# Reading a minibinder's interface with archaemetzincin

The target is archaemetzincin from a Candidatus Jordarchaeia archaeon: MKPSIVLVTIGEIKGNLLERLREELSVIFYPLRVEISGTLPIPKEAYNFSRQQYNSSHFLEALKIYTTDKNSKILGITPVDLYTKGLNFIFGQATLEGNVCVISVHRLKPEFYGQAKDEKIFIERCTKEAVHELGHTFFLNHCPNPRCVMHFSNHILDTDRKSKNFCEKCQSKITEKIKSLEV

The starting minibinder has 66 residues: MKKIKVKYKNEETKEKVFIEINKNALEFGQIKYIEEDGLISSFLVMDDKYELLLKILKKYGVEILE

Predicted starting complex, target first:
């Protein structure tokens, strides 16, 4: 079976985001196929009442049921606000060498920041975060180039500043990693 | 970045401070929590956000330990 990127929703994702992500990721990770596979319920045990957020570790664990092929990358997409130990929030998280990552679209919405709804900005932000976390599943670390998608985003303005594409050095690494999947 | 250690009066106050920080999400970005033990938290904040954080802590009467 050919390796692919598998999109899994955790909770309800509205509109055309999943189809737009499939299209964008198919170009950026060419020649990997991108599939929309299924939906998981939001793990209620992940909820932290005092933070009003969900611990991402339960999301990453739940996604492991899709890791039947060692060469496939699993991207979870959730509408709820995530945190991990030691941070007040995260946009996403990946398991290094685990083939699993997750993004939260909660803080990628202009509305979260008191701004008007803007589908184009929202889809761009989601694409950047998806590519960033998938890059980690190919063993890429954070990049010091602020225009590279692998650059660490401290807040949403950092995400808006960077490209959805890998810089030249990171692109060379991702191309090598994709070749090693025998595609 | 600056380190700050605080003691919350109770869990309700801790929650209110967290919600207030989220109201200022465009300003703050990520805050790294170095240590959390019940009502005591230590965290690292960007230098230019330190005064905004102190203002929020003062609003809710939070004790600053260091």
């Amino acid at each position: 079976m050919k390796p692919s990127i598998v999109l899994v929703t955790i909770g309800e994702i509205k509109g055309n985001l999943l189809e737009r992500l499939r299209e964008e990721l198919s170009v950026i990770f060419y020649p990997l196929r991108v599939e929309i596979s299924g939906t998981l319920p939001i793990p209620k045990e992940a909820y932290n009442f005092s933070r009003q957020q969900y611990n991402s570790s339960h999301f990453l664990e739940a996604l492991k049921i899709y890791t039947t092929d060692k060469n496939s990358k699993i991207l979870g997409i959730t509408p709820v606000d995530l945190y991990t130990k030691g941070l007040n929030f995260i946009f996403g998280q990946a398991t290094l060498e685990g083939n699993v990552c997750v993004i939260s679209v909660h803080r990628l919405k202009p509305e979260f920041y008191g701004q008007a709804k803007d589908e184009k900005i929202f889809i761009e932000r989601c694409t950047k975060e998806a590519v960033h976390e998938l890059g980690h599943t190919f063993f890429l670390n954070h990049c010091p180039n602020p225009r590279c998608v692998m650059h660490f985003s401290n807040h949403i303005l950092d995400t808006d500043r960077k490209s959805k594409n890998f810089c030249e050095k990171c692109q060379s690494k991702i191309t090598e990693k994709i070749k090693s999947l025998e595609v | 970045m600056k380190k700050i250690k605080v003691k919350y009066k109770n869990e309700e106050t801790k929650e209110k401070v967290f919600i207030e920080i989220n109201k200022n999400a465009l300003e703050f970005g990520q805050i790294k929590y170095i240590e959390e033990d019940g009502l005591i938290s230590s965290f690292l904040v960007m230098d230019d956000k330190y005064e905004l954080l102190l203002k929020i802590l003062k609003k809710y009467g939070v004790e600053i330990l260091e």

The site on the target is mostly loop, including N48 to Q53, G86 to I90, and F152, N154 and H155. Helices supply R107, F112, Y113, I156 and L157. Every structure and binding effect here is computed, and none is measured.

Each step makes one or more swaps in the binder and compares the result with the baseline, the best design so far. We begin from a design that cannot be placed on the target with confidence.

## Helix 1 and the loop that follows it

What do you expect from A25V/Q30T, which puts branched side chains in helix 1 and the following loop? The variant ranks worse. Neither it nor the baseline has a reliable pose, so contacts cannot tell us why.

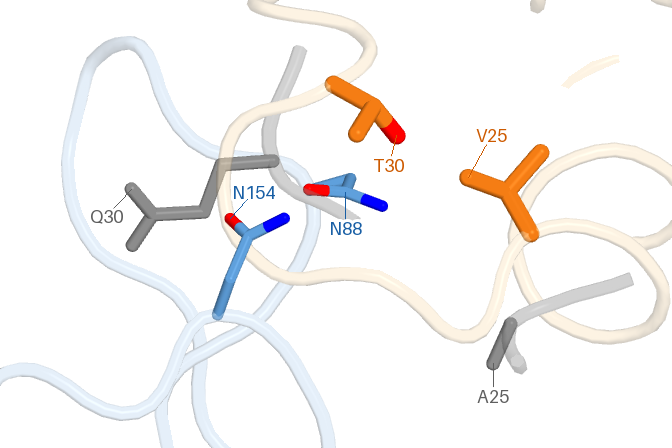
A25V/Q30T near target N88 and N154, with the old binder laid onto the new pose, old side chains in gray, new ones in orange and target residues in blue. In every panel, a dashed line is a polar contact in that particular model; the text follows the consensus of the predictions, so the two can differ.

And what about A25G/G29S, moving a glycine from the loop into the helix? Predicted binding is reduced. Glycine generally destabilizes helices and eases tight turns, so either swap could be costly, but the placement remains too uncertain to say.

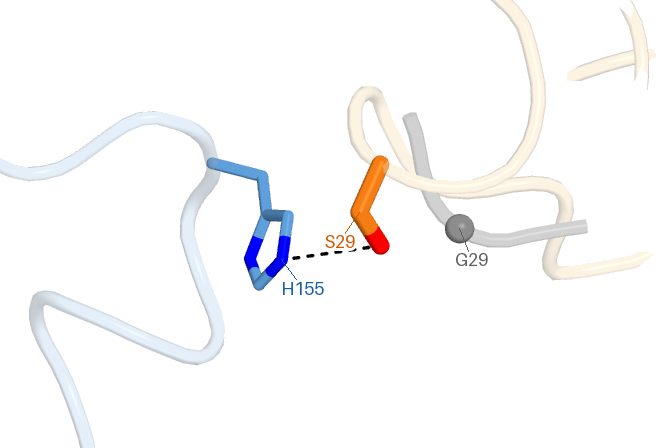
G29S near target H155, with the old binder laid onto the new pose.

What happens with K14S, earlier in helix 1? Predicted binding is improved, and S14 enters the baseline. The binder now has a credible pose, in which S14 just brushes target S50. So faint a contact explains little; perhaps the benefit lies in removing a long, positive side chain near target R51.

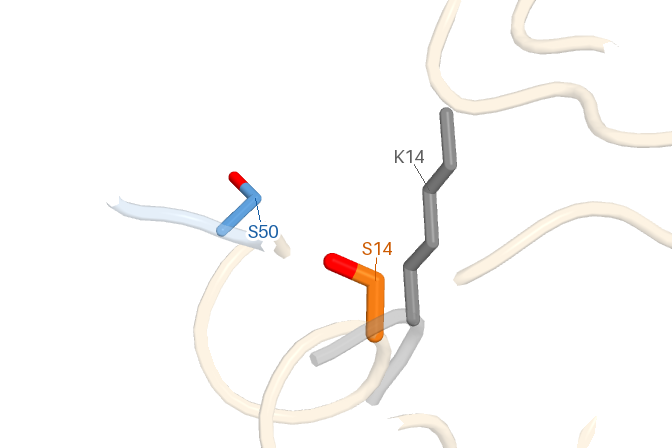
K14S beside target S50.

How does A25I/L26I fare, toward the helix's other end? It ranks far worse. In the baseline, binder A25 rests against target F112 and Y113, while binder L26 grazes target Y113, H155 and I156. The variant has no dependable pose. Isoleucine branches next to the backbone and may fit poorly here, though either swap could be responsible.

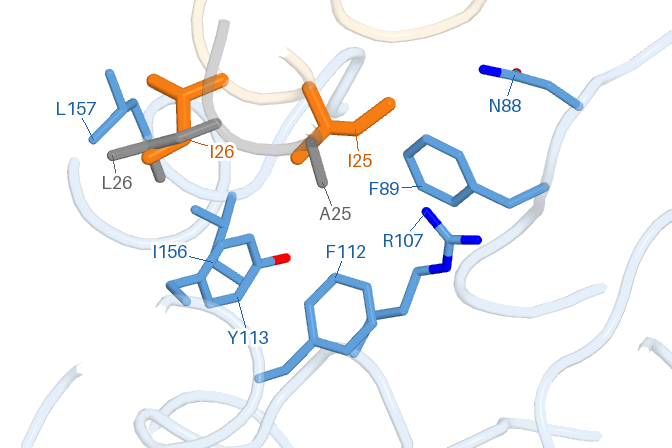
A25I/L26I among target residues including F112, Y113, I156 and L157.

What follows from Q30R/K32L, in the loop and strand 2? A large predicted loss follows, and the placement becomes uncertain. Binder Q30 lies against target F89, hydrogen-bonds to its backbone, and pairs backbone to backbone with target N154. Binder K32 only skims target G86 and L87. Glutamine seems to have more to lose, but the pair does not separate the effects.

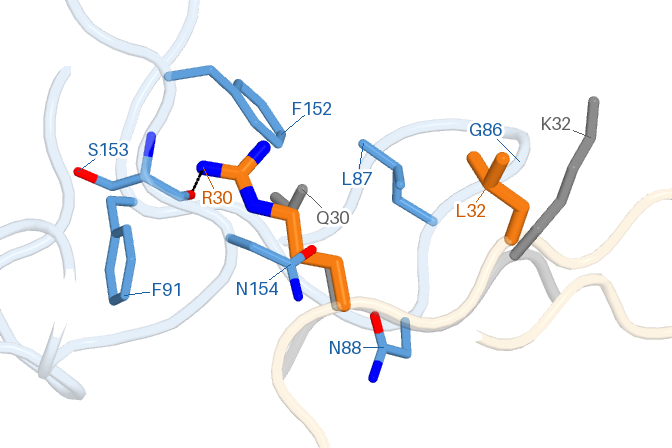
Q30R/K32L with target G86 to N88 and F152 to N154.

## Strand 2 and the face of helix 1

Where does I19A/Y33V, which shrinks a helix residue and a strand residue, leave us? It ranks better, and both swaps are kept. Binder I19 lightly touches target Q52, whereas A19 has no lasting contact. Binder V33 gives up the tyrosine's packing against target R51 but retains packing with target N88 and the backbone hydrogen bond to target G86.

Meanwhile, binder E36 gains a salt bridge with target R51. Removing the ring may free that arginine to meet an acidic partner, although neither swap is tested alone.

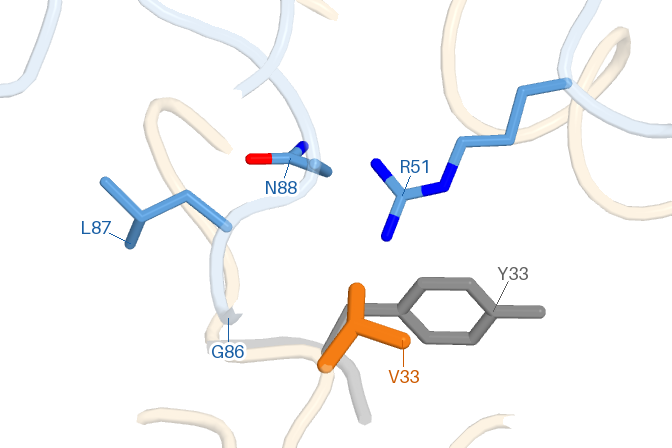
Y33V with target R51, G86, L87 and N88.

What does S14A do, taking away just a hydroxyl? Predicted binding is essentially unchanged, and the baseline keeps serine. In this baseline S14 hydrogen-bonds to target S50, which alanine merely brushes. The bond seems to count for little, consistent with the earlier gain coming from the removal of lysine.

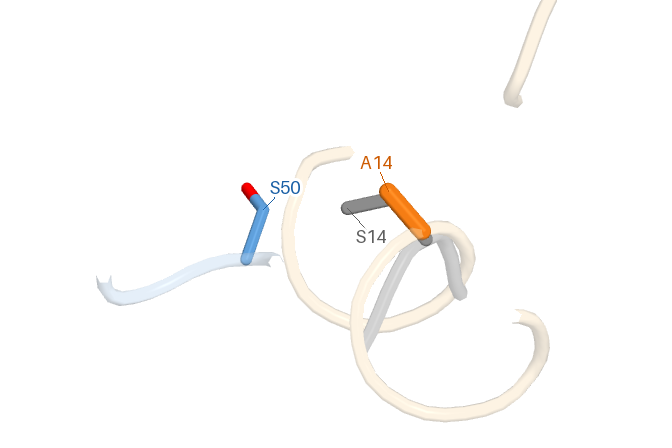
S14A beside target S50.

How would you rank I21T/N22Y, in the middle of the helix? It is far inferior by the score. Binder I21 has only a glancing contact with target N88, but binder N22 hydrogen-bonds to target R107. The variant cannot be placed reliably. Tyrosine may be too long for that polar contact, or threonine may weaken the helix.

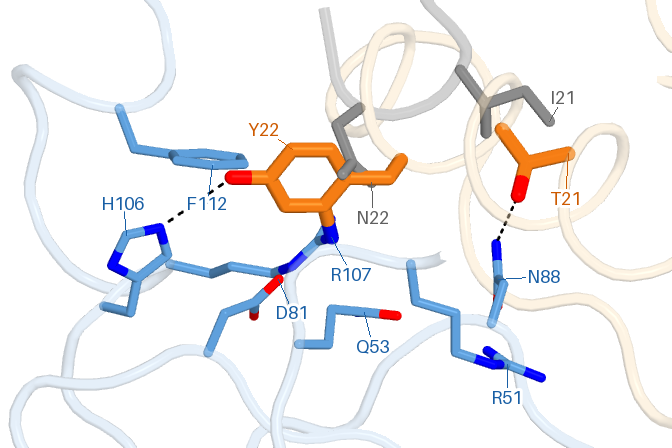
I21T/N22Y among target residues including N88, R107 and F112.

## Around the junction of helix and loop

What comes of G29L, which gives the loop's glycine a side chain? Predicted binding is greatly reduced. The backbone of G29 hydrogen-bonds to target N88, and with leucine no trustworthy pose remains. Since this swap stands alone, we can infer that the loop probably needs glycine's small size or its freedom of backbone angles.

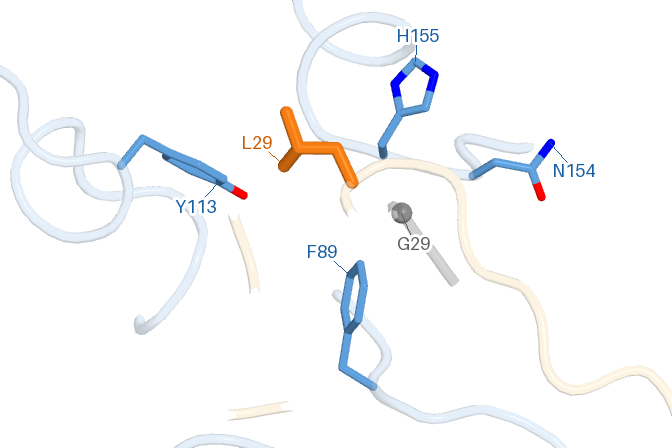
G29L with target F89, Y113, N154 and H155.

Suppose we make L26F/I31R, adding a ring to the helix and a charge to the loop? The result ranks far worse. Binder L26 nestles against target Y113 and L157, while F26 only grazes target F112. Binder I31 holds target N88 through packing and backbone hydrogen bonds, whereas R31 lies against target N154.

The whole pose shifts. Binder E15, A25 and G29 lose their respective contacts with target S50, F112 and N88. Binder E11 and E15 gain salt bridges to target K85 and R51, and binder F18 meets target L87, but these apparently cannot replace the original fit.

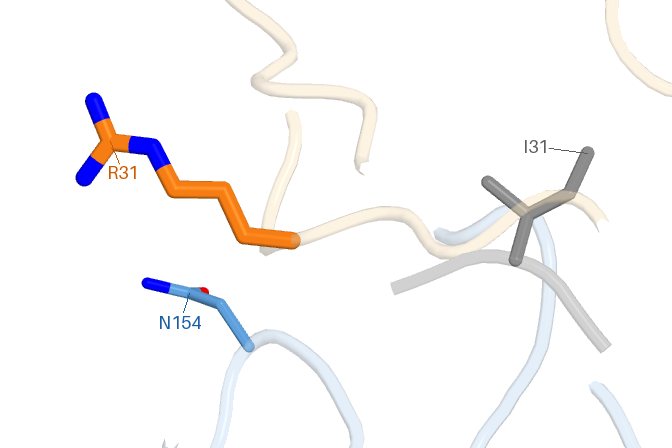
I31R near target N154, with the old binder laid onto the new pose.

What of F18L/L26M, where both helix positions stay hydrophobic? It brings a large predicted loss. Binder L18 still meets target R51, and binder M26 keeps target Y113 and L157 while adding I156. The salt bridge to target R51 passes from binder E36 to E35. These modest changes do not explain the loss, though a flat ring may suit arginine's flat charged group better than leucine does.

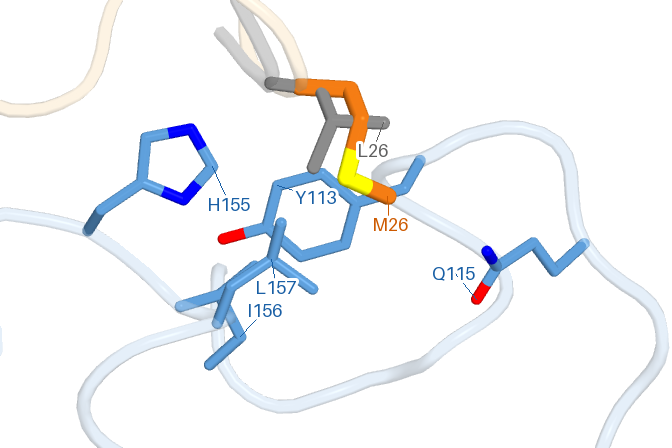
L26M among target residues including Y113, I156 and L157.

Which way does N22L/F28Y, also within helix 1, move the design? Predicted binding is sharply reduced, and the pose becomes unreliable. Leucine's side chain cannot replace the hydrogen bond from binder N22 to target R107, while binder F28 scarcely reaches target N154 to begin with. Both replacements of N22 accompany an uncertain pose, which suggests it matters, but each comes with another swap.

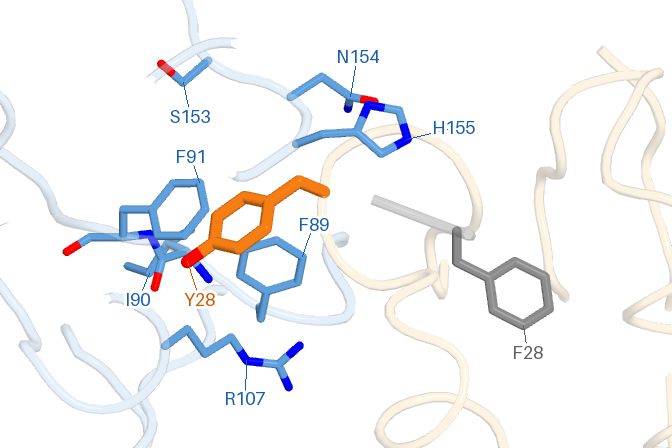
F28Y near target F89, N154 and H155, with the variant laid onto the earlier design's pose.

How does Q30R/L65I compare, with its second swap in strand 4? It ranks worse. Neither residue at binder position 65 makes steady contact with the target. Binder R30 packs more widely than glutamine, against target F89, F152 and N154, and bonds to the backbone of target S153. However, it loses the hydrogen bond to the backbone of target F89, which may be worth more than the added surface.

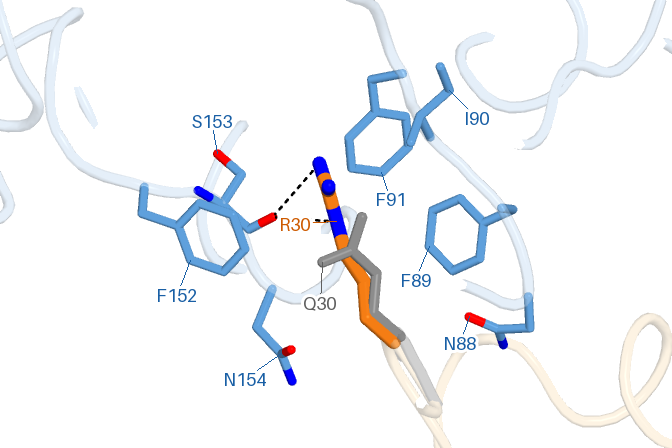
Q30R among target residues including F89, F152, S153 and N154.

What would you predict for A25V/K32Q, in the helix and strand 2? It is much inferior by the score. Binder position 32 skims target G86 and L87 either way. Binder V25 keeps target Y113 but trades F112 for F89. Every variant with glycine, valine or isoleucine at position 25 ranks lower, so alanine's compact, helix-friendly shape may be preferred, though none isolates it.

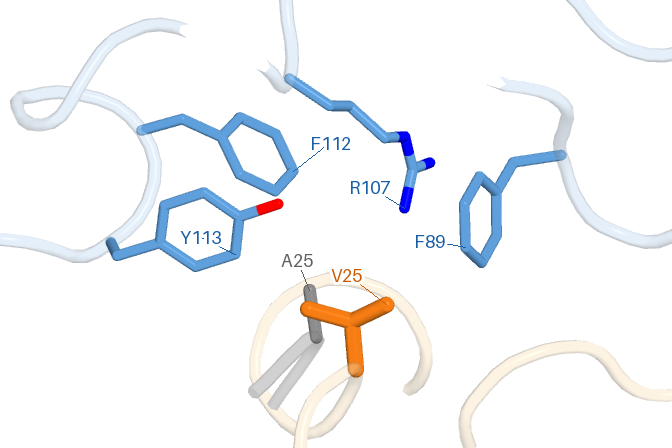
A25V with target F89, R107, F112 and Y113.

## The loop along target N88 and N154

What is the effect of I31F/V62A, enlarging one loop residue and trimming another? Predicted binding is greatly improved, and both swaps join the baseline. Binder F31 preserves isoleucine's packing and backbone hydrogen bonds with target N88, and binder position 62 has no persistent target contact before or after.

Elsewhere, binder E15 gains a backbone hydrogen bond to target Q52, and binder V33 gains packing against target L87. The binder may be seated more snugly, but we cannot assign that to either swap.

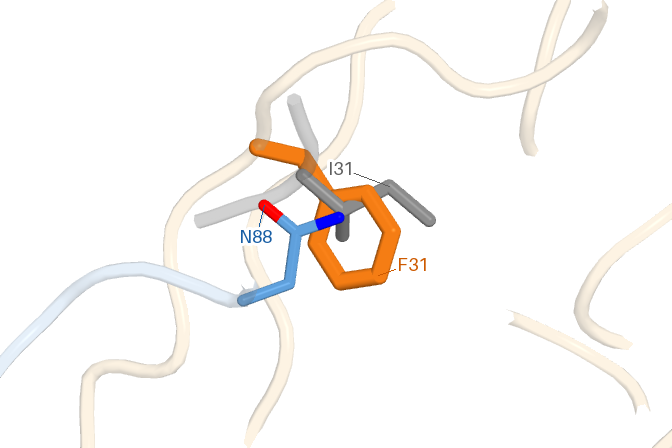
I31F beside target N88.

And if we try Q30F/K32R, on either side of that position? The design ranks far worse. Binder R32, like lysine, hardly touches target G86 and L87. Binder F30 spreads over target F89 to F91 and F152 to N154 and keeps the backbone bonds with N154. Yet glutamine's bond to the target F89 backbone disappears, as does the bond from binder E15 to target Q52. As with arginine at position 30, broader packing seems a poor exchange for that polar contact.

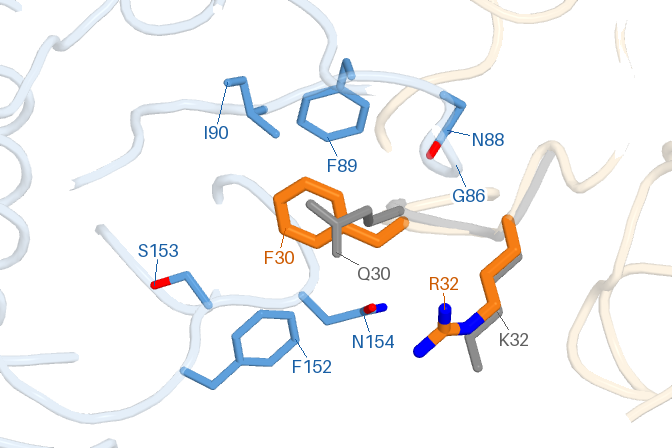
Q30F/K32R among target residues including G86, F89, F152 and N154.

How does the loop respond to G29H? There is a predicted loss. Histidine leans on target N154 and H155 in place of glycine's backbone bond to target N88. Binder A25 gains packing with target Y113 and binder L26 a backbone bond to target H155, but binder Q30 loses a backbone bond to target N154. Together with leucine, this suggests that a bulky side chain here disturbs the loop's alignment.

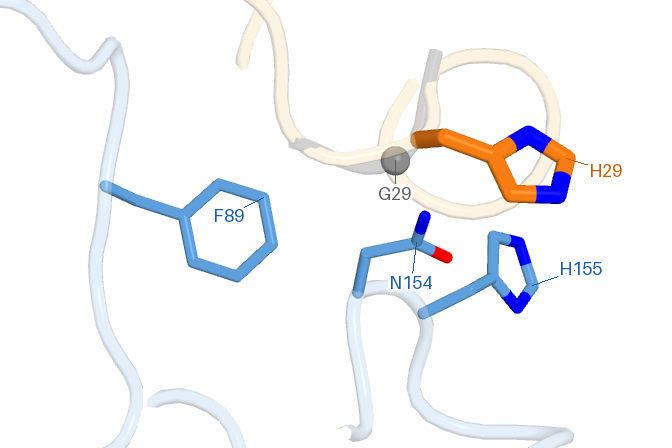
G29H with target F89, N154 and H155.

## The whole interface

The best design carries K14S/I19A/I31F/Y33V/V62A, ranks far better than the start, and has a confidently predicted interface.

Its sequence is: MKKIKVKYKNEETSEKVFAEINKNALEFGQFKVIEEDGLISSFLVMDDKYELLLKILKKYGAEILE

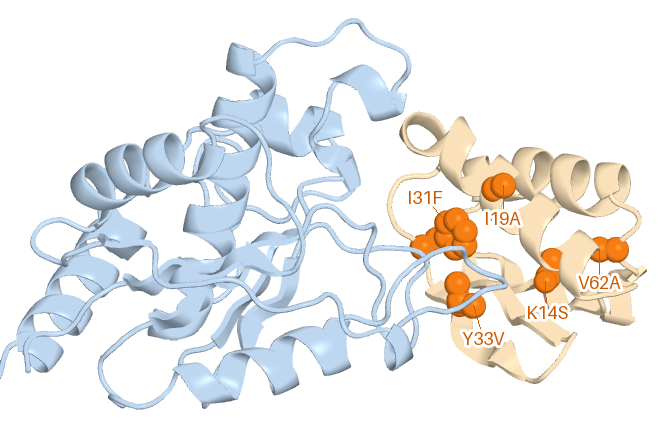
The final complex, with the target in pale blue, the binder in pale orange and side chains that differ from the start as orange spheres.

So what does this target want from a binder? The predictions favor a loop and strand whose backbone hydrogen-bonds to target G86, N88 and N154. On the binder, that goes with glycine at 29 and glutamine at 30, whose amide reaches the backbone of target F89. Phenylalanine at 31 and a compact valine at 33 pack against target N88, though each arrives with a companion swap.

Along binder helix 1, the predictions favor a small residue at 14, an aromatic ring at 18 against target R51, a polar N22 for target R107, alanine at 25 against target F112, and leucine at 26 against target L157. Apart from position 14, these preferences rest on paired swaps. Binder E15 adds contacts with target S50 and Q52, and the acidic binder E36 pairs with target R51.

The predictions disfavor bulk at binder positions 25 and 29, the loss of the amides at 22 and 30, and extra contact gained at the expense of the loop's hydrogen bonds.